Researcher: The target is a BppU N-terminal domain-containing protein from an uncultured Caudovirales phage. Its sequence is: MSLNFSHIKADTFDQVNFELKINDVAKNLTGAIIRMQLRTNADNVTPALSLTSVGSAGITITSPTAGLFRINTQIIDIPVYDYEYDIEIKFADNTVKTYVQGIFSITQEITR

The starting binder is an antibody Fv: VH: QVQLQQSGAEVMKPGASVKISCKGTGYTFTYFNIEWVKQRPGHGLERIGEINPKTGVANYNEKFRGKATFTADKSSKTAYMQLSSLTSEDSAVYYCARAGHYFGPMGYWGQGTSVTVSS VL: DVLMTQTPLSLPVSLGDQASISCRSSQSLENRFGINKLEWYLQKPGQSPKLLIYKASNRASGVPDRFSGSGSGTDFTLKISRVEAEDLGVYYCFQTNHKTATFGGGTKLEIK

The two are predicted to dock like this:
């Protein structure tokens, strides 16, 4: 799934809810770890933003058996740029899949 | 009127360290990464790395790890690059550039700082 | 590491000519989003580099439309439809798809 975001720097990013289904059947997220990273280029050893479901640090699995998770409401205050991102899920059986990816654009506010 | 103003030319001895400054005006300094680029005569351009001036987090080209160190001072709107253990191979013009999406990754450049390492 | 090869090394022209500059990479510069992570810069004599093109074909703000970028994968071209005196200098391609981000060796555009 390709999904692009546009967000004004230092504004509150409203939560985004996801439901993961395969052939209308919820994918079980019990024991899964979900990660999302934003990067500018291939030289970035450290991502500009790193979110994880571990400790609900920017991502929360809201109902694992229903395949429900979210990117949490949070302030996103990284530099202005068009970042590349993905959302990776590591399942309990150690299968790793990327389900969501795209461009995450951080823009500067016009009102100052 | 985005401007990046760099410090003046430096003549240095081998083994010394030098610190180059890059002051950003005409924009919100903490909103954009500062990138650094080296130009040796006959060797073209090399990207050194970048710094987030709000957090101080830096990313370096592996060739320059241990050679270059980035810092930034939010209050003076100035980014710095320190080069350590200078050799003749460090003689170059060094540029800072502002990263940003609308004007491209390195859309605004400083005027350059010449560093000459001589015995 | 990615090898970036520019040809020609020197391109003598008359004012008003069309000019064409090639950049080839040892690995594809197209990322998984279909974006070619290739930029073009001009350095005029005695000046800092100036961004012309990003994402292989997008002109940066303020760049005249006589400049155009094309290509994909490993093979990219910068064209100048009618060379003006202000276009003289050294042209560099730059890739950010692979670690380590790499400039090409440069192409000098000069008067015959």
């Amino acid at each position: 799934m390709s999904l692009n975001f546009s967000h004004i720097k230092a504004d509150t990013f409203d939560q985004v809810n996801f439901e993961l289904k395969i052939n209308d059947v919820a994918k079980n997220l019990t024991g899964a770890i979900i990660r999302m990273q934003l990067r500018t280029n291939a030289d970035n050893v450290t991502p500009a933003l790193s979110l994880t479901s571990v400790g609900s640090a920017g991502i929360t699995i809201t109902s694992p058996t229903a395949g429900l998770f979210r990117i949490n409401t949070q302030i996103i205050d990284i530099p202005v740029y068009d970042y590349e991102y993905d959302i990776e899920i590591k399942f309990a059986d150690n299968t790793v899949k990327t389900y969501v990816q795209g461009i995450f654009s951080i823009t500067q506010e016009i009102t100052r | 009127q985005v401007q990046l103003q760099q410090s003046g030319a430096e003549v240095m001895k081998p083994g010394a360290s030098v610190k180059i400054s890059c002051k950003g005006t005409g924009y919100t300094f903490t909103y954009f990464n500062i990138e650094w680029v080296k130009q040796r005569p006959g060797h073209g351009l090399e990207r050194i790395g970048e710094i987030n001036p709000k957090t101080g987090v830096a990313n370096y080209n592996e060739k320059f790890r241990g050679k270059a160190t980035f810092t930034a001072d939010k209050s003076s709107k100035t980014a710095y690059m320190q080069l350590s253990s200078l050799t003749s191979e460090d003689s170059a013009v060094y540029y800072c550039a502002r990263a940003g999406h609308y004007f491209g990754p390195m859309g605004y450049w400083g005027q350059g700082t010449s560093v000459t390492v001589s015995s | 590491d990615v090898l970036m090869t520019q040809t020609p090394l020197s391109l003598p022209v008359s004012l008003g000519d069309q000019a064409s500059i090639s950049c080839r990479s040892s690995q594809s510069l197209e990322n998984r989003f279909g974006i070619n992570k290739l930029e073009w810069y001009l350095q005029k004599p005695g000046q800092s580099p100036k961004l012309l093109i990003y994402k292989a074909s997008n002109r940066a703000s303020g760049v005249p439309d006589r400049f155009s970028g094309s290509g994909s994968g490993t093979d990219f071209t910068l064209k100048i439809s009618r060379v003006e005196a202000e276009d003289l200098g050294v042209y560099y391609c730059f890739q950010t798809n692979h670690k380590t981000a790499t400039f090409g060796g440069g192409t000098k555009l000069e008067i015959k």

Where does it sit?

Modeller: On strands and loops that combine the target's Pro79, Val80, Tyr81 and Ile103 with the acidic Asp43, Asp77, Asp82, Glu84 and Asp86. Binder residues carry HC or LC, for heavy or light chain, and are numbered sequentially along each chain; unprefixed residues are the target's. All structures and binding effects here come from computation, not measurement.

Researcher: The start is our working design. How does HC Pro105→Tyr + LC Arg32→Thr + LC Thr96→Asp compare with it in predicted affinity?

Modeller: It falls far short. LC Arg32 originally forms a salt bridge with Asp86, LC Thr96 grazes Asn41 and Ala42, and HC Pro105 has no stable contact. The candidate cannot be placed reliably, so its contacts are unknown. Removing a positive charge and adding a negative one plausibly suits this acidic surface poorly.

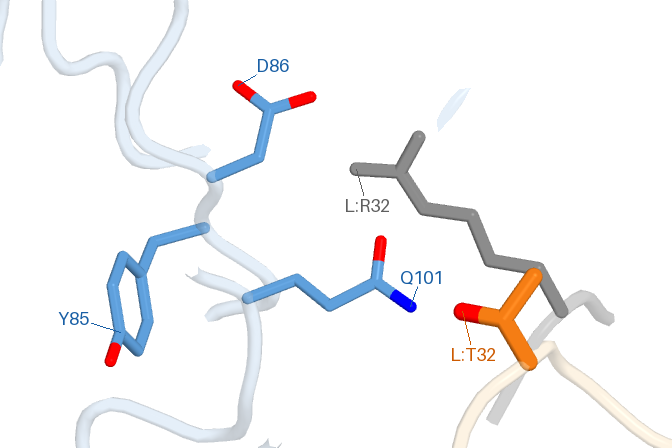
LC Arg32→Thr near Tyr85, Asp86 and Gln101, with the old side chain gray, the new one orange and target residues blue. Throughout, dashed lines are the polar contacts of just the one model drawn; the text follows the consensus of the predictions, so the two can differ.

Researcher: Is modelled binding stronger or weaker with LC Lys99→Tyr?

Modeller: Neither; about equal. The lysine skims Ala42, Asp43 and Val45, whereas the tyrosine rests against Asp43 and Asn44, with a backbone hydrogen bond to Asp43. LC Lys37 also gains a hydrogen bond to the Thr40 backbone. These additions bring no clear benefit, so the lysine stays.

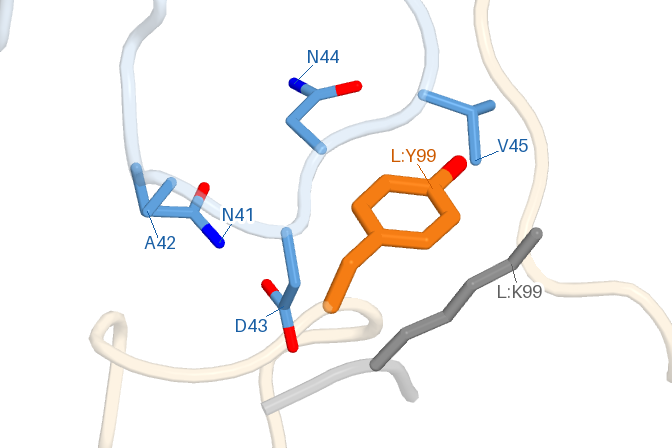
LC Lys99→Tyr beside the target loop from Asn41 to Val45.

Researcher: Up, down or flat: predicted binding after HC Phe32→Val + HC Val57→Asn + LC Arg32→Gly?

Modeller: Down, sharply. The original residues touch Val80, Thr46 and Asp86, respectively, and no dependable arrangement emerges for their replacements. Reduced hydrophobic packing and a missing salt bridge could both contribute, but this candidate cannot separate them.

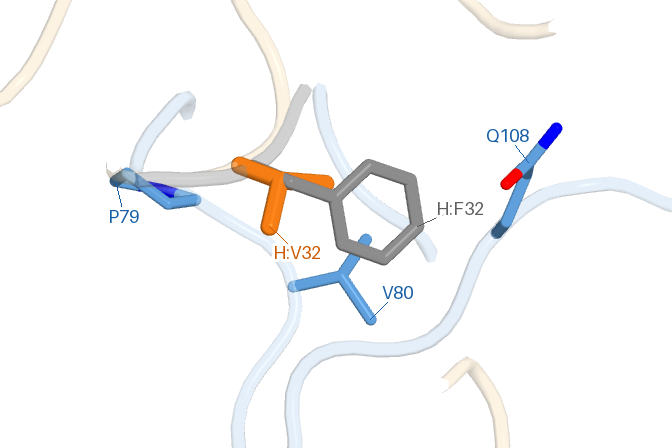
HC Phe32→Val near Pro79, Val80 and Gln108, overlaid on the earlier design's pose.

Researcher: Is HC Phe32→Glu alone a computed gain, a loss or neutral?

Modeller: A loss. The phenyl ring lies against Val80, while the glutamate variant's placement is uncertain. A carboxylate is probably a poor substitute for a large nonpolar ring beside that valine.

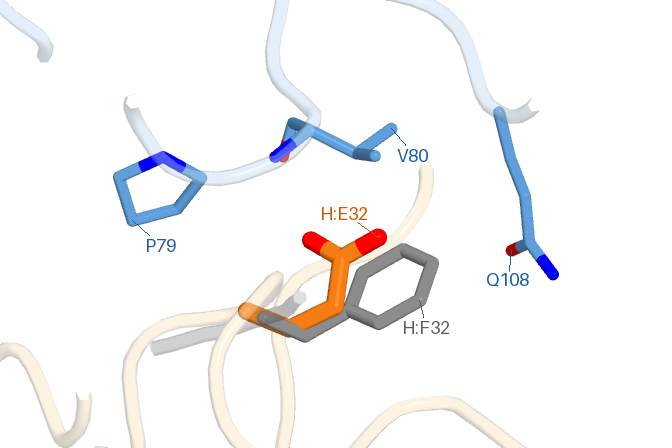
HC Phe32→Glu superimposed on the earlier design's pose, with Pro79, Val80 and Gln108.

Researcher: Does HC Gly100→Ile retain less predicted affinity than the working design?

Modeller: Yes, far less. The glycine only brushes Val80 and Tyr81, and the isoleucine variant has no trustworthy pose. A branched side chain may not fit there, or the loop may need a backbone shape that glycine permits.

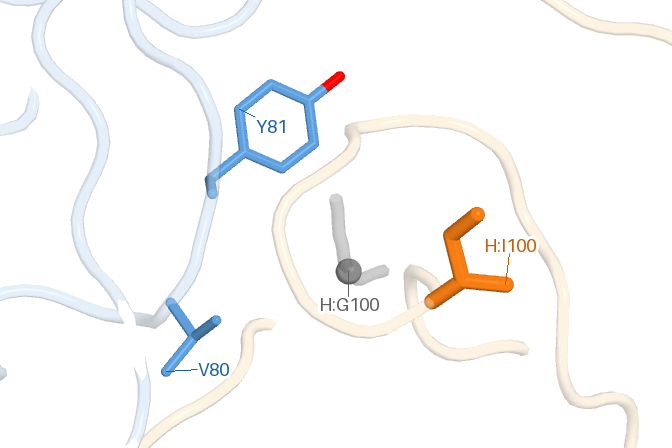
HC Gly100→Ile beside Val80 and Tyr81, laid onto the earlier design's pose.

Researcher: Is HC Asn33→Arg + HC Asn59→Asp + HC Pro105→Arg expected to strengthen the binder's hold?

Modeller: Yes, it strengthens predicted binding and becomes the working design. HC Arg33 keeps the asparagine's contact with Pro79 and adds packing and a hydrogen bond with Tyr83. HC Arg105 hydrogen-bonds to Tyr81, where proline offers nothing steady. HC Asp59 gives up the asparagine's hydrogen bonds to the Val45 and Thr46 backbone, and most of its contact with Asn44.

The binder also shifts, and LC Lys37 gains a hydrogen bond to the Thr40 backbone. Long, positive hydrogen-bond donors plausibly suit tyrosines on an acidic face, though the gain belongs to the three mutations together.

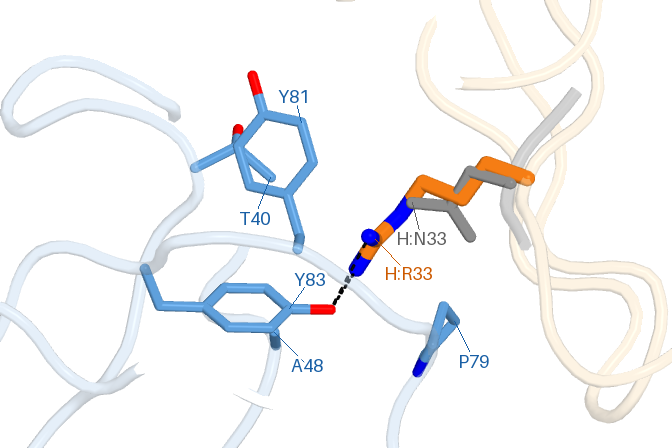
HC Asn33→Arg with Thr40, Ala48, Pro79, Tyr81 and Tyr83.

Researcher: How does HC Tyr31→Phe + LC Phe33→Tyr + LC Ile35→Asn compare with this working design?

Modeller: Its predicted affinity falls far short. Without the hydroxyl, HC Phe31 loses the hydrogen bond and packing with Glu109, though it keeps Lys9, Val80 and Gln108. LC Asn35 hardly reaches Ile103, which the isoleucine sits against, and LC Arg32 loses a hydrogen bond to Gln101.

LC Tyr33 preserves the ring's packing and adds hydrogen bonds to the Tyr85 and Gly102 backbone, while LC Thr96 gains a backbone hydrogen bond to Asn41. These new bonds apparently cannot offset the rest.

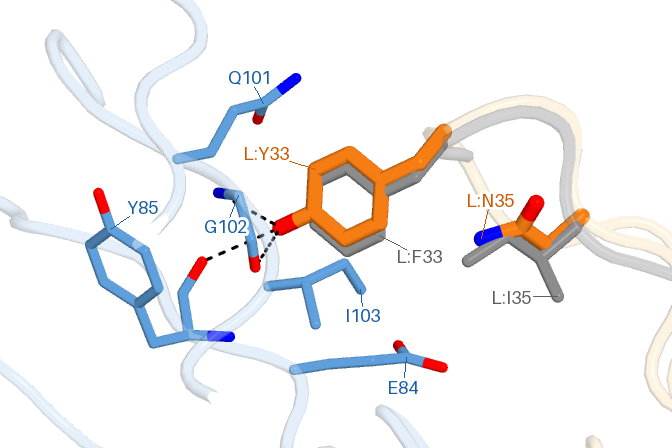
LC Phe33→Tyr + LC Ile35→Asn near Glu84, Tyr85, Gln101, Gly102 and Ile103.

Researcher: Stronger or weaker in the model: HC His101→Asp?

Modeller: Weaker. The histidine touches Tyr81 and Asp82 in the starting design but has no lasting contact in the working design, and neither does the aspartate. Contacts therefore do not explain this; longer-range repulsion from the acidic target is one possibility.

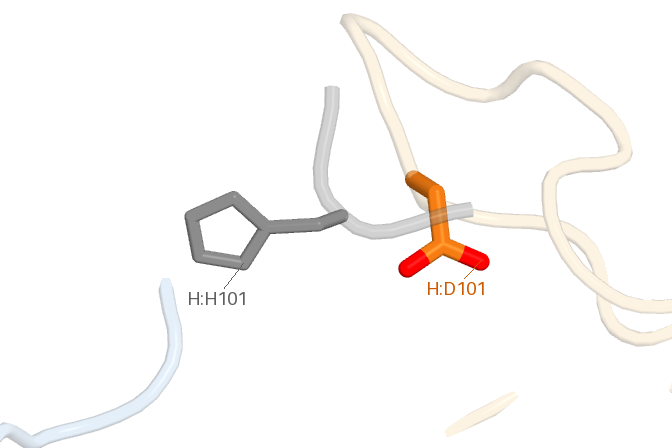
HC His101→Asp, with no target residue near enough to draw.

Researcher: Does computed binding go up, go down or stay flat after LC Lys55→His?

Modeller: Down. The lysine forms a salt bridge with Asp82, which histidine scarcely touches, and LC Lys37 loses its bond to Thr40. Histidine is shorter and mostly uncharged, so this position probably needs both reach and positive charge.

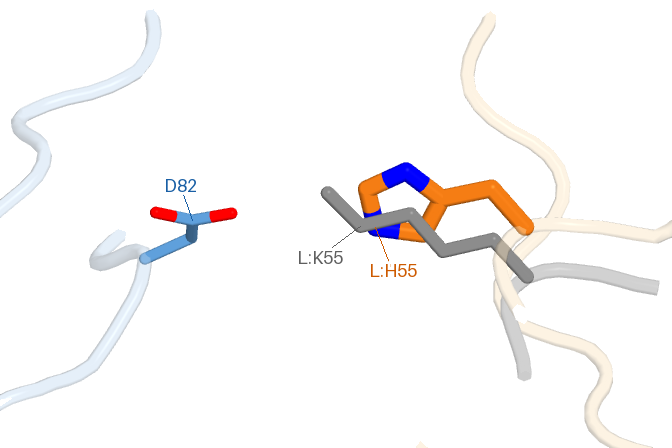
LC Lys55→His beside Asp82.

Researcher: Gain, loss or neutral for HC Phe32→Val on its own?

Modeller: A predicted loss. Packing against Val80 gives way to a glancing contact with Pro79, and LC Arg32 stops packing against Asp86. Since valine and glutamate both fare worse, the ring's size and shape seem to matter; being nonpolar is not enough.

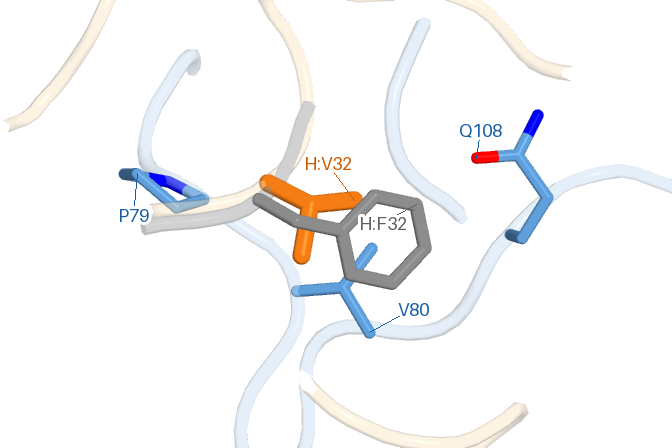
HC Phe32→Val with Pro79, Val80 and Gln108.

Researcher: Does HC Lys54→Arg + LC Arg32→Val + LC Thr96→Pro retain less modelled affinity?

Modeller: Yes, much less. In the working design, HC Lys54 pairs with Asp77, LC Arg32 pairs with Asp86 and hydrogen-bonds to Gln101, and LC Thr96 grazes Asn41. The candidate's pose is too uncertain to assign contacts. The HC mutation preserves charge, whereas valine cannot form a salt bridge and proline may distort its loop, but no single cause is isolated.

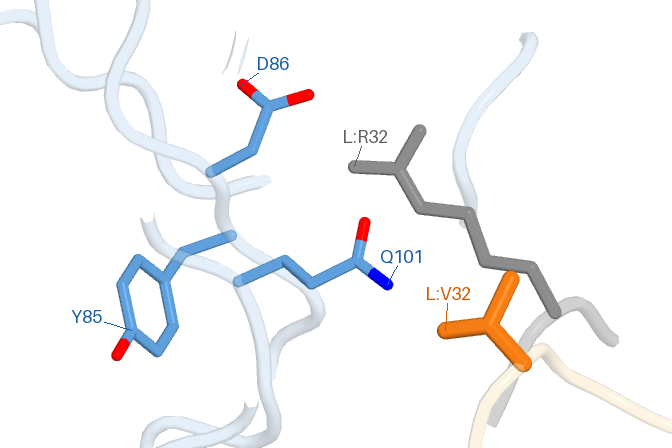
LC Arg32→Val near Tyr85, Asp86 and Gln101, overlaid on the earlier design's pose.

Researcher: Does HC Ala99→Leu strengthen the predicted hold?

Modeller: Yes, greatly, and it joins the working design. The alanine makes no consistent contact at this stage, while leucine nestles against Val80 and Tyr81. The larger nonpolar side chain likely fills a gap over this hydrophobic patch. LC Arg32 loses its packing against Asp86 but keeps the salt bridge.

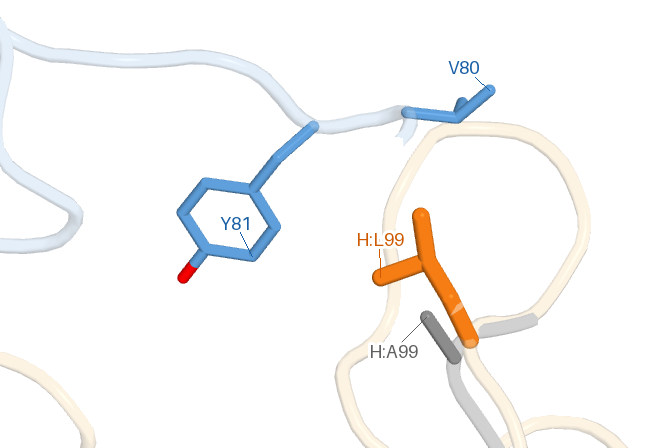
HC Ala99→Leu beside Val80 and Tyr81.

Researcher: How does HC Arg105→Lys + LC Arg32→Ser + LC Phe33→Tyr compare in expected affinity?

Modeller: It falls far below the working design, with no reliable placement. Beforehand, HC Arg105 lies against Tyr81 and hydrogen-bonds to it, LC Arg32 engages Asp86 and Gln101, and LC Phe33 covers Glu84 and Gln101 through Ile103. Every candidate replacing LC Arg32 fares far worse, which suggests it matters, although each carries other mutations too.

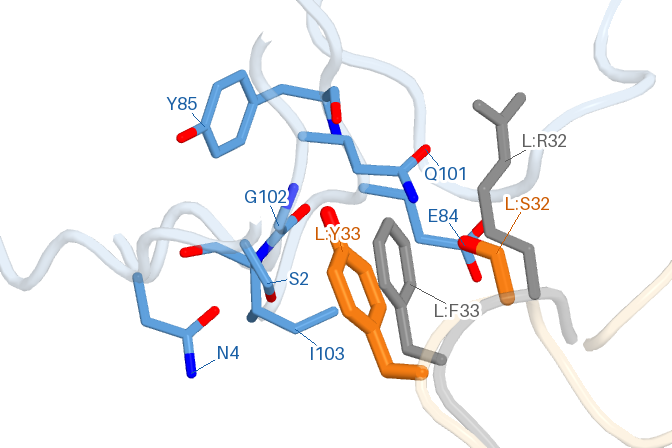
LC Arg32→Ser + LC Phe33→Tyr on the earlier design's pose, near target residues including Glu84, Tyr85, Gln101 and Ile103.

Researcher: Is predicted binding stronger or weaker with HC Phe103→Tyr + HC Arg105→Pro + LC His98→Gln?

Modeller: Much weaker. Restoring proline removes the arginine's contacts with Tyr81. HC Tyr103 still meets Val80 and Tyr81 but trades Asp82 for Thr107. LC Gln98 only brushes Asn41 and Asp43, losing the histidine's hydrogen bond to Asp43. HC Leu99 also comes away from Val80, so the damage may be spread across several sites.

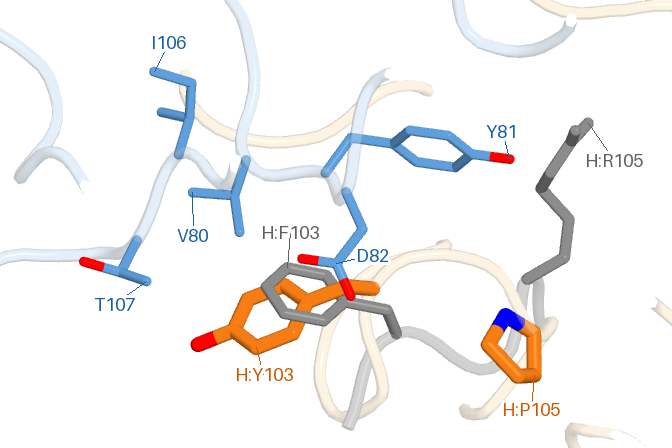
HC Phe103→Tyr + HC Arg105→Pro with Val80, Tyr81, Asp82, Ile106 and Thr107.

Researcher: Up, down or flat: modelled binding after LC Ala101→Pro?

Modeller: Up, and the mutation is kept. Neither residue touches the target steadily in this comparison. Nearby, LC His98 gains a backbone hydrogen bond to Asn41 while LC Lys99 loses one to Asp43. That exchange does not clearly explain the gain; proline may stiffen the loop in a useful shape.

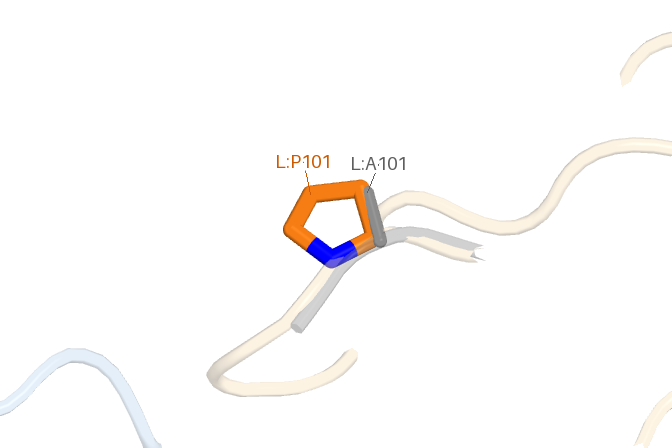
LC Ala101→Pro, with no target residue close enough to show.

Researcher: Which design is best overall?

Modeller: The one carrying HC Asn33→Arg + HC Asn59→Asp + HC Ala99→Leu + HC Pro105→Arg + LC Ala101→Pro. It is predicted to bind far better than the start, with a confidently modelled interface. Its sequence is: VH: QVQLQQSGAEVMKPGASVKISCKGTGYTFTYFRIEWVKQRPGHGLERIGEINPKTGVADYNEKFRGKATFTADKSSKTAYMQLSSLTSEDSAVYYCARLGHYFGRMGYWGQGTSVTVSS VL: DVLMTQTPLSLPVSLGDQASISCRSSQSLENRFGINKLEWYLQKPGQSPKLLIYKASNRASGVPDRFSGSGSGTDFTLKISRVEAEDLGVYYCFQTNHKTPTFGGGTKLEIK

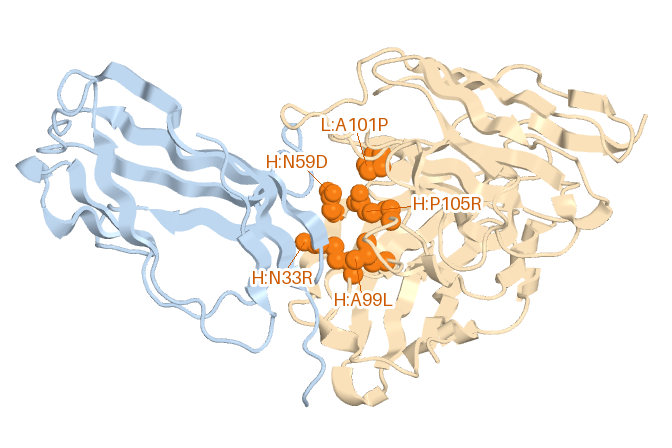
The whole final complex, with the target pale blue, the binder pale orange and side chains that differ from the start as orange spheres.

Researcher: What does this target want from a binder?

Modeller: The predictions favor substantial nonpolar side chains over Val80 and Tyr81, supplied by HC Phe32, HC Leu99 and HC Phe103. Beside them, HC Arg33 and HC Arg105, supported only as part of a group, hydrogen-bond to Tyr83 and Tyr81. Positive residues meet the surrounding acids: HC Lys54 with Asp77, LC Lys55 with Asp82, LC Lys37 with Glu84 and LC Arg32 with Asp86.

The favored design also keeps HC Tyr31 bonded to Glu109, LC His98 bonded to Asp43, and LC Phe33 and LC Ile35 against Ile103, with LC Pro101 apparently helping indirectly. The predictions argue against a bulky replacement for HC Gly100, an acid in place of HC His101, removing the HC Phe32 ring, or giving up salt bridges and established packing, even when new hydrogen bonds appear elsewhere.